Interviewer: The target is a DUF370 domain-containing protein from Candidatus Fermentithermobacillaceae bacterium.

Target sequence: MAPWIPLDSGHVIHEGDIVAVIDWTQGKASRANRELVSYARAHGFLIEEGNDPKSLVLTRDKVFLLRASTRSIRKKMDRT

Starting nanobody, numbered sequentially along the chain: DVQLVESGGGLVQAGGSLRLSCAASGFTLGSYLMYWGRQAPGKGREWVSGISSRDGSTAYASSVKGRFTISRDNAKNTLYLQMNNLKPEDTALYYCVKVVLRLDGSTLDVYPKEYWGQGTQVTVSS

Structure prediction before any mutation:
Amino acid sequence: MAPWIPLDSGHVIHEGDIVAVIDWTQGKASRANRELVSYARAHGFLIEEGNDPKSLVLTRDKVFLLRASTRSIRKKMDRT
Amino acid sequence: DVQLVESGGGLVQAGGSLRLSCAASGFTLGSYLMYWGRQAPGKGREWVSGISSRDGSTAYASSVKGRFTISRDNAKNTLYLQMNNLKPEDTALYYCVKVVLRLDGSTLDVYPKEYWGQGTQVTVSS
Repeated sequence: MAPWIPLDSGHVIHEGDIVAVIDWTQGKASRANRELVSYARAHGFLIEEGNDPKSLVLTRDKVFLLRASTRSIRKKMDRT
Repeated sequence: DVQLVESGGGLVQAGGSLRLSCAASGFTLGSYLMYWGRQAPGKGREWVSGISSRDGSTAYASSVKGRFTISRDNAKNTLYLQMNNLKPEDTALYYCVKVVLRLDGSTLDVYPKEYWGQGTQVTVSS
């Protein structure tokens, strides 16, 4: 089992670095989280996969907007 | 306590070079997103360059790309900004910044919390 989660964009996320996994697609993204994404983009630590993301994944040092669902990300983290 | 102490600023002629340092204490610098920002007189703060903790990946504002290099020395707990081919428009107070992303567990809002140093002045004469 690798501690790395590969992304469609070619980036990888170290599982141990993840702080939060947040659903982006349910229309419940807060103004604060939208402002976080803008902040991350302006400061060079936003990773975006395409233009229709389903999840927001936070690490200690990057913000990811991913096409994968939170369930998909969580399954990769929970490996059985 | 988190402390960030910038140094290495000064007066330099256009075309010259300076290396800024940011000594961190109270935390392990290599474990966090760090960036350099700057503020010219009478203007807003501008992000200059950042470095991520895990892979050390770097990003640069377009105005400095190819001239400035961010780096770190984890053994010395110090962040650097090598500034080459300096221009008068680079004149500013330069800040080292630590970023912590905070999750509010009740709302699931995430907020950046920034820790700023006092800055080091860079003045580029023509």

Designer: All structures and binding changes here are a model's predictions, not observations.

Interviewer: What does V110F do in the nanobody's CDR3?

Designer: Predicted affinity hardly moves. Valine rests against target L36 and L58, with a backbone hydrogen bond to target N33. Phenylalanine keeps L58 and reaches target V19, A20 and I22, but gives up L36 and that bond. Gains and losses may cancel, and the baseline stays.

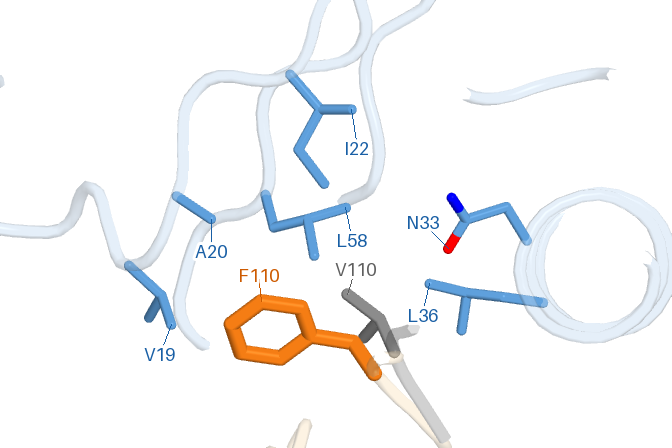
V110F near target I22, N33, L36 and L58, with the old side chain gray, the new one orange and target residues blue. The close-ups each come from a single predicted structure, whose polar contacts are dashed; only those that persist from model to model count as bonds in the text.

Interviewer: And V110A?

Designer: The calculation favors it, making it the baseline. Alanine keeps the backbone bond to target N33 and still meets L58. Some neighboring contacts disappear, so the gain isn't obvious from contacts, though a smaller side chain may let the loop settle more easily.

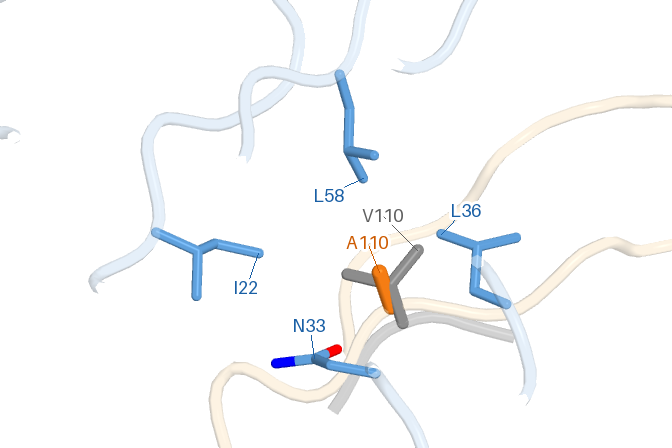
V110A beside target I22, N33, L36 and L58.

Interviewer: What about R54L in CDR2 with D109I in CDR3?

Designer: That variant scores below the baseline. Leucine cannot make arginine's salt bridge to target D17, and isoleucine loses aspartate's hydrogen bond to target S30. Either loss could matter.

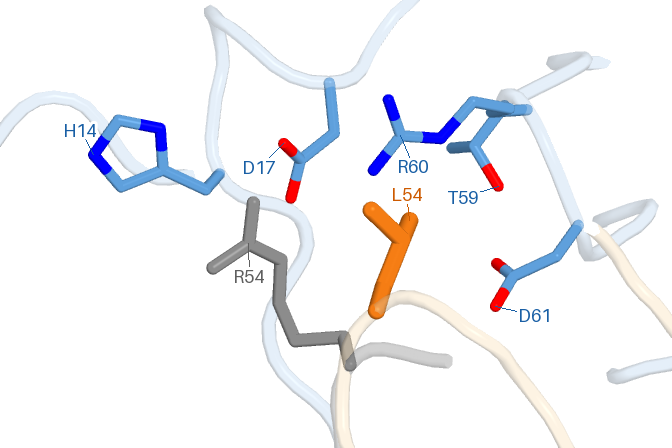
R54L with target H14, D17, R60 and D61.

Interviewer: How does S31E fare in CDR1?

Designer: The modelled interaction is essentially unchanged, so serine stays. It only grazes target R60, whereas glutamate forms a salt bridge there. Perhaps that pairing barely repays the cost of displacing water.

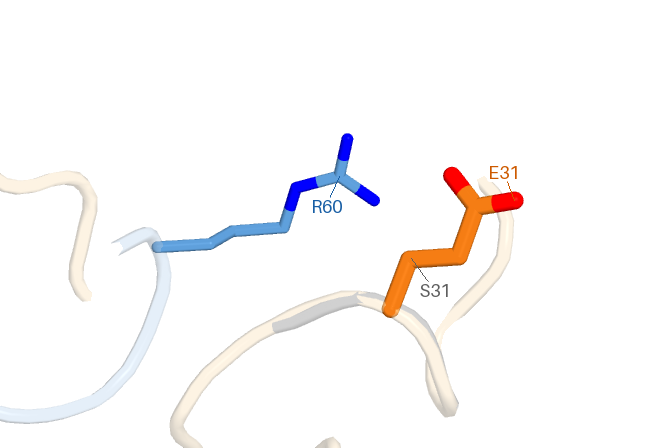
S31E beside target R60.

Interviewer: What happens with V99A and L101S, both in CDR3?

Designer: The variant is far less likely to bind, by the model, which finds no reliable placement for it. In the baseline, V99 only brushes target Y39, while L101 leans on target F45. Removing that hydrophobic support is a plausible cause, but the mutations aren't separated.

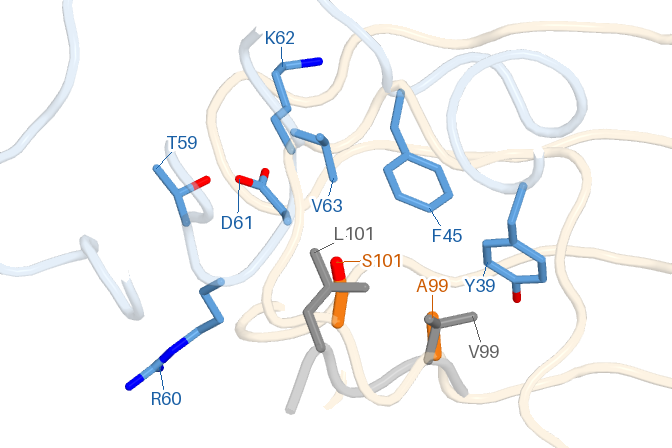
L101S and V99A laid onto the baseline pose, near target Y39, F45 and K62.

Interviewer: And L101I with E114F in the same loop?

Designer: Predicted affinity falls sharply. Isoleucine trades target F45 for L36 and L58. Phenylalanine still touches target Y39 but cannot accept its hydrogen bond as glutamate does. The binder's Y35 and P112 also lose contacts, suggesting a wider disturbance.

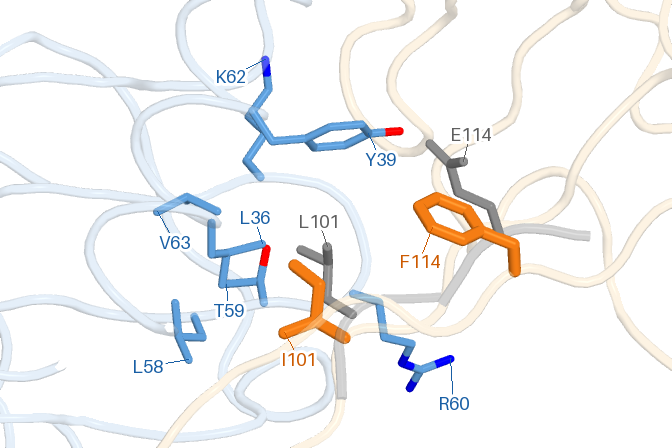
L101I and E114F with target L36, Y39 and L58.

Interviewer: How about Y111F and P112S, also in CDR3?

Designer: The calculation strongly disfavors them and yields no trustworthy complex. Y111 scarcely reaches target L36, but P112 sits against both L36 and Y39. Polar serine may suit that surface poorly, although the tyrosine's lost hydroxyl could also matter.

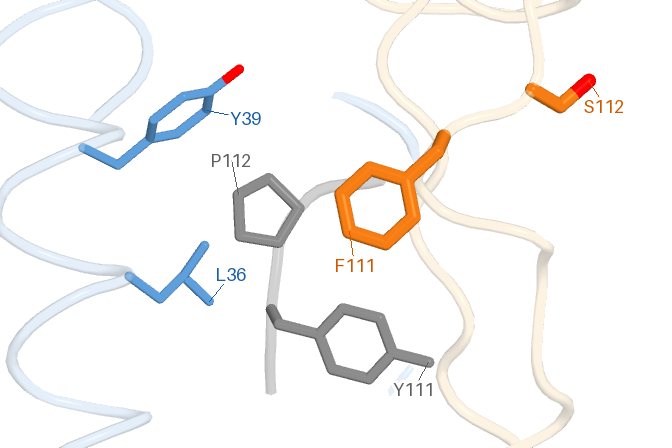
Y111F and P112S laid onto the baseline pose, beside target L36 and Y39.

Interviewer: What does D55G in CDR2 do alongside P112E?

Designer: This variant scores far below the baseline, with no dependable pose. Glycine removes a negative charge near target D61 but may loosen CDR2. Glutamate puts a charge where proline meets the helix carrying target L36 and Y39. Either could be responsible.

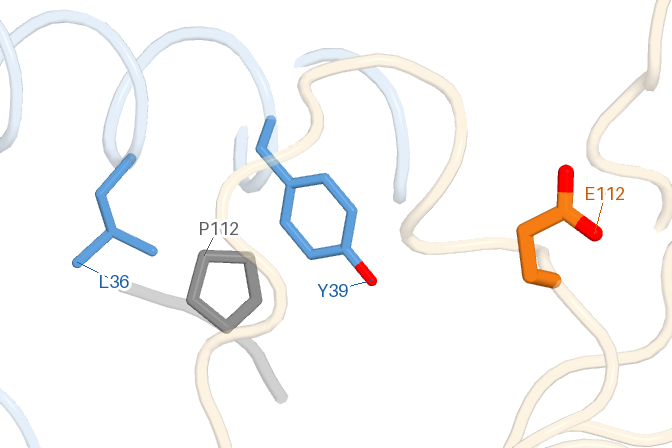
P112E laid onto the baseline pose, beside target L36 and Y39.

Interviewer: And D55W with A110F?

Designer: The modelled interaction gets weaker. Tryptophan only skims target W4, while phenylalanine adds target A20, I22 and L36. Meanwhile, binder S57 loses its hydrogen bond to target K62. The extra bulk may displace useful contacts.

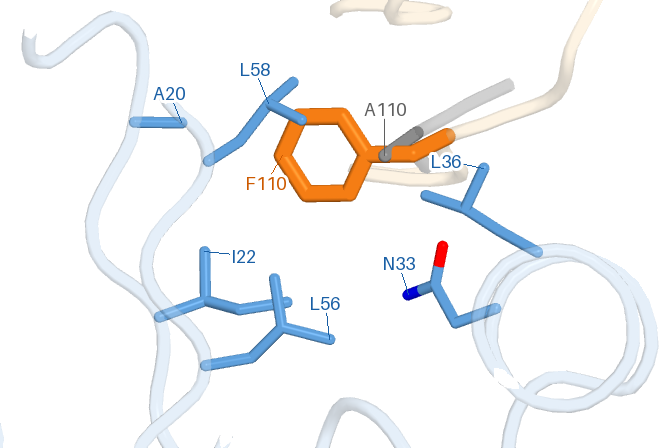
A110F among target A20, I22, N33, L36, L56 and L58.

Interviewer: What does D109I do alone?

Designer: Predicted affinity falls. Isoleucine preserves the contact with target A32 but loses the hydrogen bond to S30, and binder A110 comes away from target L58. Aspartate seems to help position this stretch of CDR3. This mutation could therefore account for the earlier decline alongside R54L.

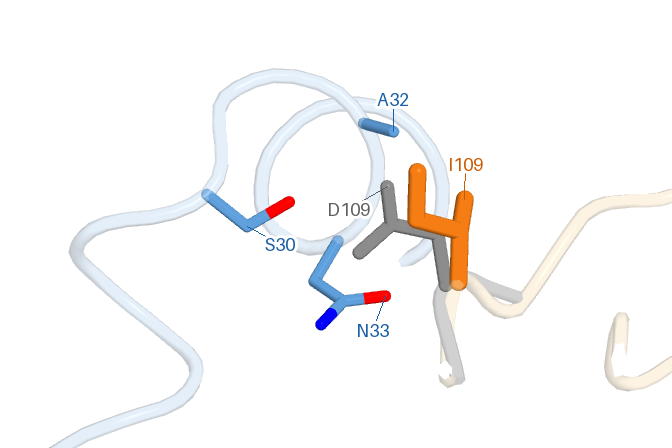
D109I near target S30, A32 and N33.

Interviewer: What about P112A?

Designer: It scores above the baseline and is carried forward. Alanine keeps target Y39 while releasing L36. Elsewhere, binder D55 gains a salt bridge to target K62, binder L101 also reaches K62, and binder L103 meets target I22. Replacing rigid proline with a small nonpolar residue may let the loops seat better.

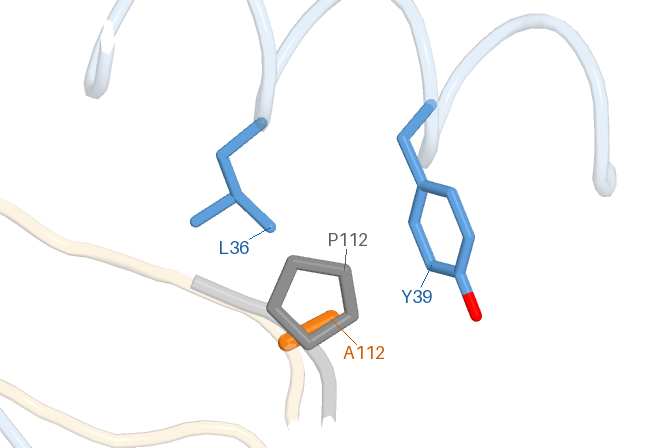
P112A beside target L36 and Y39.

Interviewer: And S31A?

Designer: The calculation is indifferent, so the baseline stands. Alanine, like serine, makes only glancing contact with target R60. Together with the glutamate result, this suggests a tolerant, peripheral position.

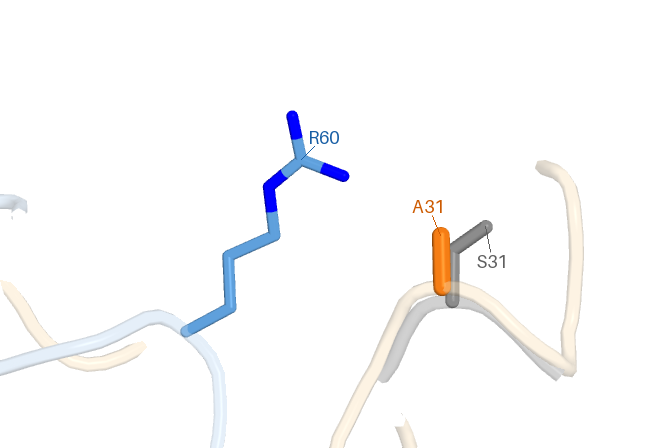
S31A beside target R60.

Interviewer: How does L101V fare?

Designer: It is less likely to bind, by the model. Leucine spans target F45, L58 and K62, whereas valine retains only L58. Being hydrophobic apparently isn't enough here, and length and shape seem to count too.

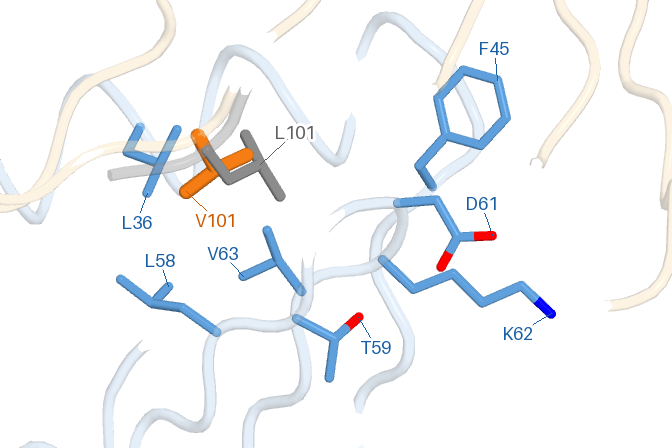
L101V near target F45, L58 and K62.

Interviewer: What about L103A with L108M in CDR3?

Designer: Predicted affinity rises, and both join the baseline. Position 103 largely withdraws from target A20 and I22. Methionine settles against I22, which L108 had only grazed, and its backbone bonds to target N33. Binder A59 also gains target G44. It looks like a handover between side chains, though neither mutation can be credited alone.

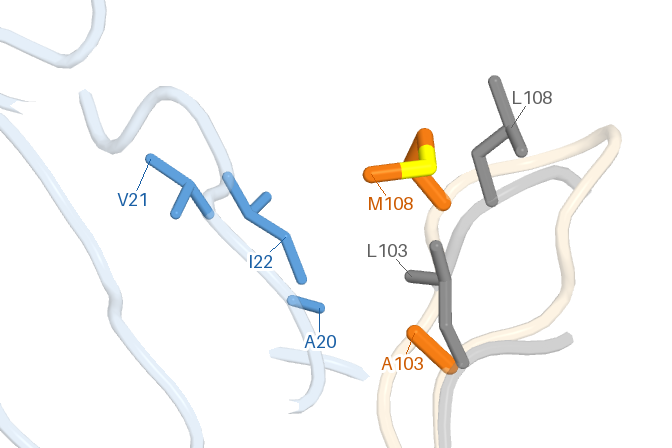
L103A and L108M beside target A20, V21 and I22.

Interviewer: And E114N?

Designer: The model strongly disfavors it and cannot place the nanobody with confidence. Glutamate lies against target Y39 and hydrogen-bonds to it. Asparagine is polar too, but shorter and uncharged, so reach or charge probably matters.

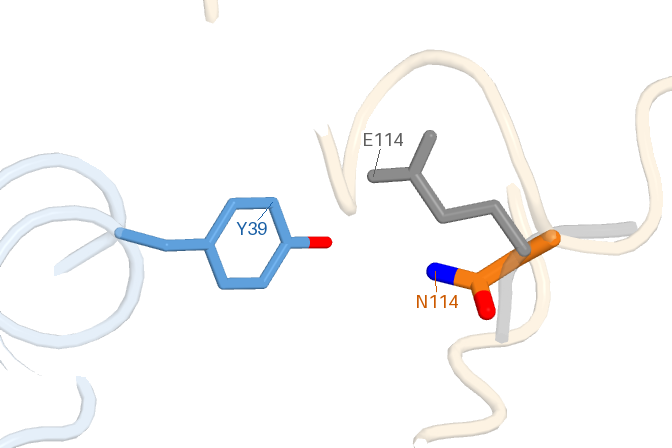
E114N laid onto the baseline pose, beside target Y39.

Interviewer: What happens with L33I in CDR1 and S53K in CDR2?

Designer: The modelled interaction weakens. Isoleucine keeps leucine's contacts with target F45 and D61. Lysine gains a salt bridge to target D17, but loses serine's hydrogen bonding to D61 and approaches positively charged target R60. That exchange is the likelier cause, though it isn't isolated.

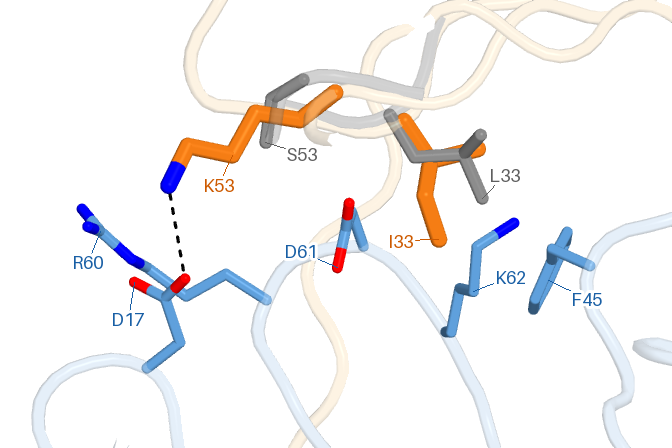
L33I and S53K with target D17, F45, R60 and D61.

Interviewer: How about L101R?

Designer: Predicted affinity drops steeply, and no convincing pose emerges. Leucine fits against target F45 and K62. Arginine would bring a long, positive side chain into that spot, near target R60 and K62, which probably suits neither its shape nor its charge.

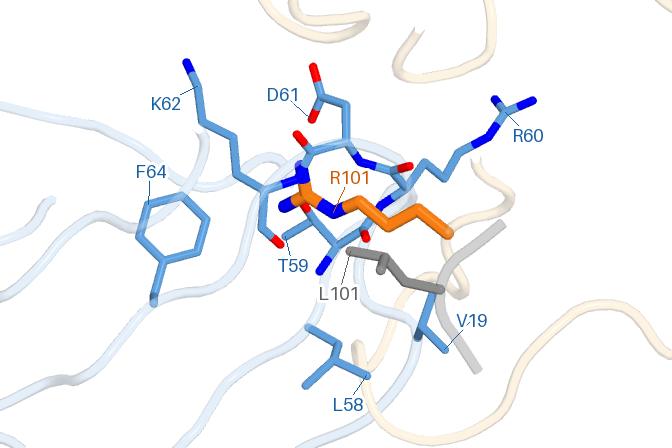
L101R laid onto the baseline pose, near target L58, R60, D61 and K62.

Interviewer: And L101I with A110L?

Designer: That variant scores far below the baseline. Isoleucine keeps target F45 and adds L36 and L58, but loses K62. Leucine at 110 keeps alanine's contacts and adds target I22 and L56. Both now press on L36 and L58, so crowding is possible, but the contacts don't explain so large a decline.

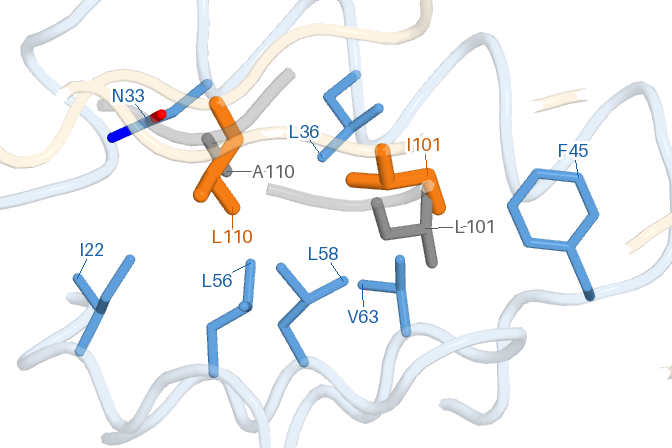
A110L and L101I among target I22, N33, L36, F45, L56 and L58.

Interviewer: What does A110H do?

Designer: The modelled interaction gets much weaker. Alanine touches target L36 and L58 and bonds to N33 through its backbone, while histidine holds no consistent contact. Size alone is an unlikely explanation, since phenylalanine matched valine earlier. A polar ring may be unwelcome on this hydrophobic patch.

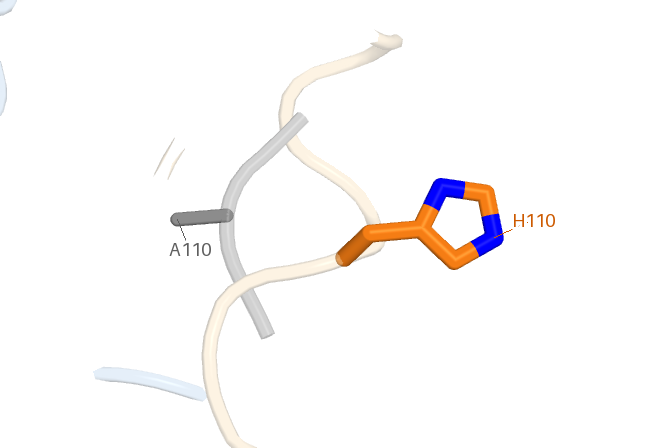
A110H with the baseline binder laid onto the new pose, where no target residue is close enough to draw.

Interviewer: Which design comes out best overall?

Designer: The one carrying L103A, L108M, V110A and P112A. Its predicted binding is far stronger than the starting nanobody's, with moderate confidence in the interface.

Its sequence is: DVQLVESGGGLVQAGGSLRLSCAASGFTLGSYLMYWGRQAPGKGREWVSGISSRDGSTAYASSVKGRFTISRDNAKNTLYLQMNNLKPEDTALYYCVKVVLRADGSTMDAYAKEYWGQGTQVTVSS

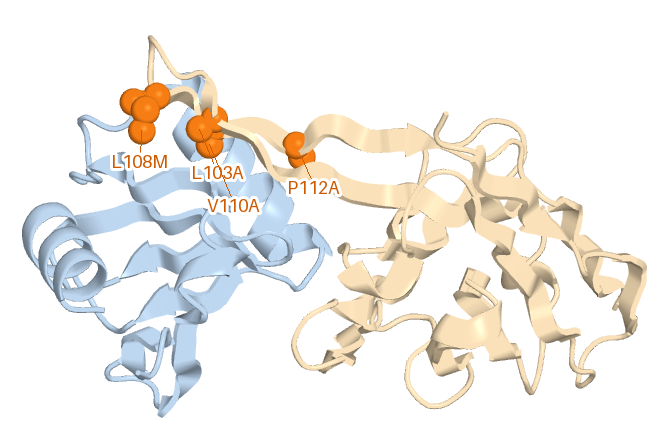
The final complex, with the target pale blue, the binder pale orange and side chains that differ from the start as orange spheres.

Interviewer: What does this target want from a binder?

Designer: The predictions favor a CDR3 whose nonpolar side chains fit without crowding. That means leucine at 101 against target F45 and K62, alanine at 110 against target L36 and L58, and alanine at 112 against target Y39. Methionine at 108, paired with alanine at 103, covers target I22, while the backbone at 108 and 110 bonds to target N33.

They also favor keeping the polar anchors, D109 for target S30 and E114 for target Y39. In CDR2, S53 hydrogen-bonds to target D61, R54 pairs with target D17, and D55 and S57 engage target K62, though their individual contributions are untested. Binder L33, Y35 and W47 add nonpolar and aromatic contact around target F45 and H43.

By the model, the things to avoid are a shorter or charged residue at 101, histidine at 110, isoleucine at 109 and asparagine at 114. Polar residues at 112 and large hydrophobic replacements for A110 are also suspect, on evidence from paired mutations. Extra contacts or a new salt bridge don't by themselves raise predicted affinity.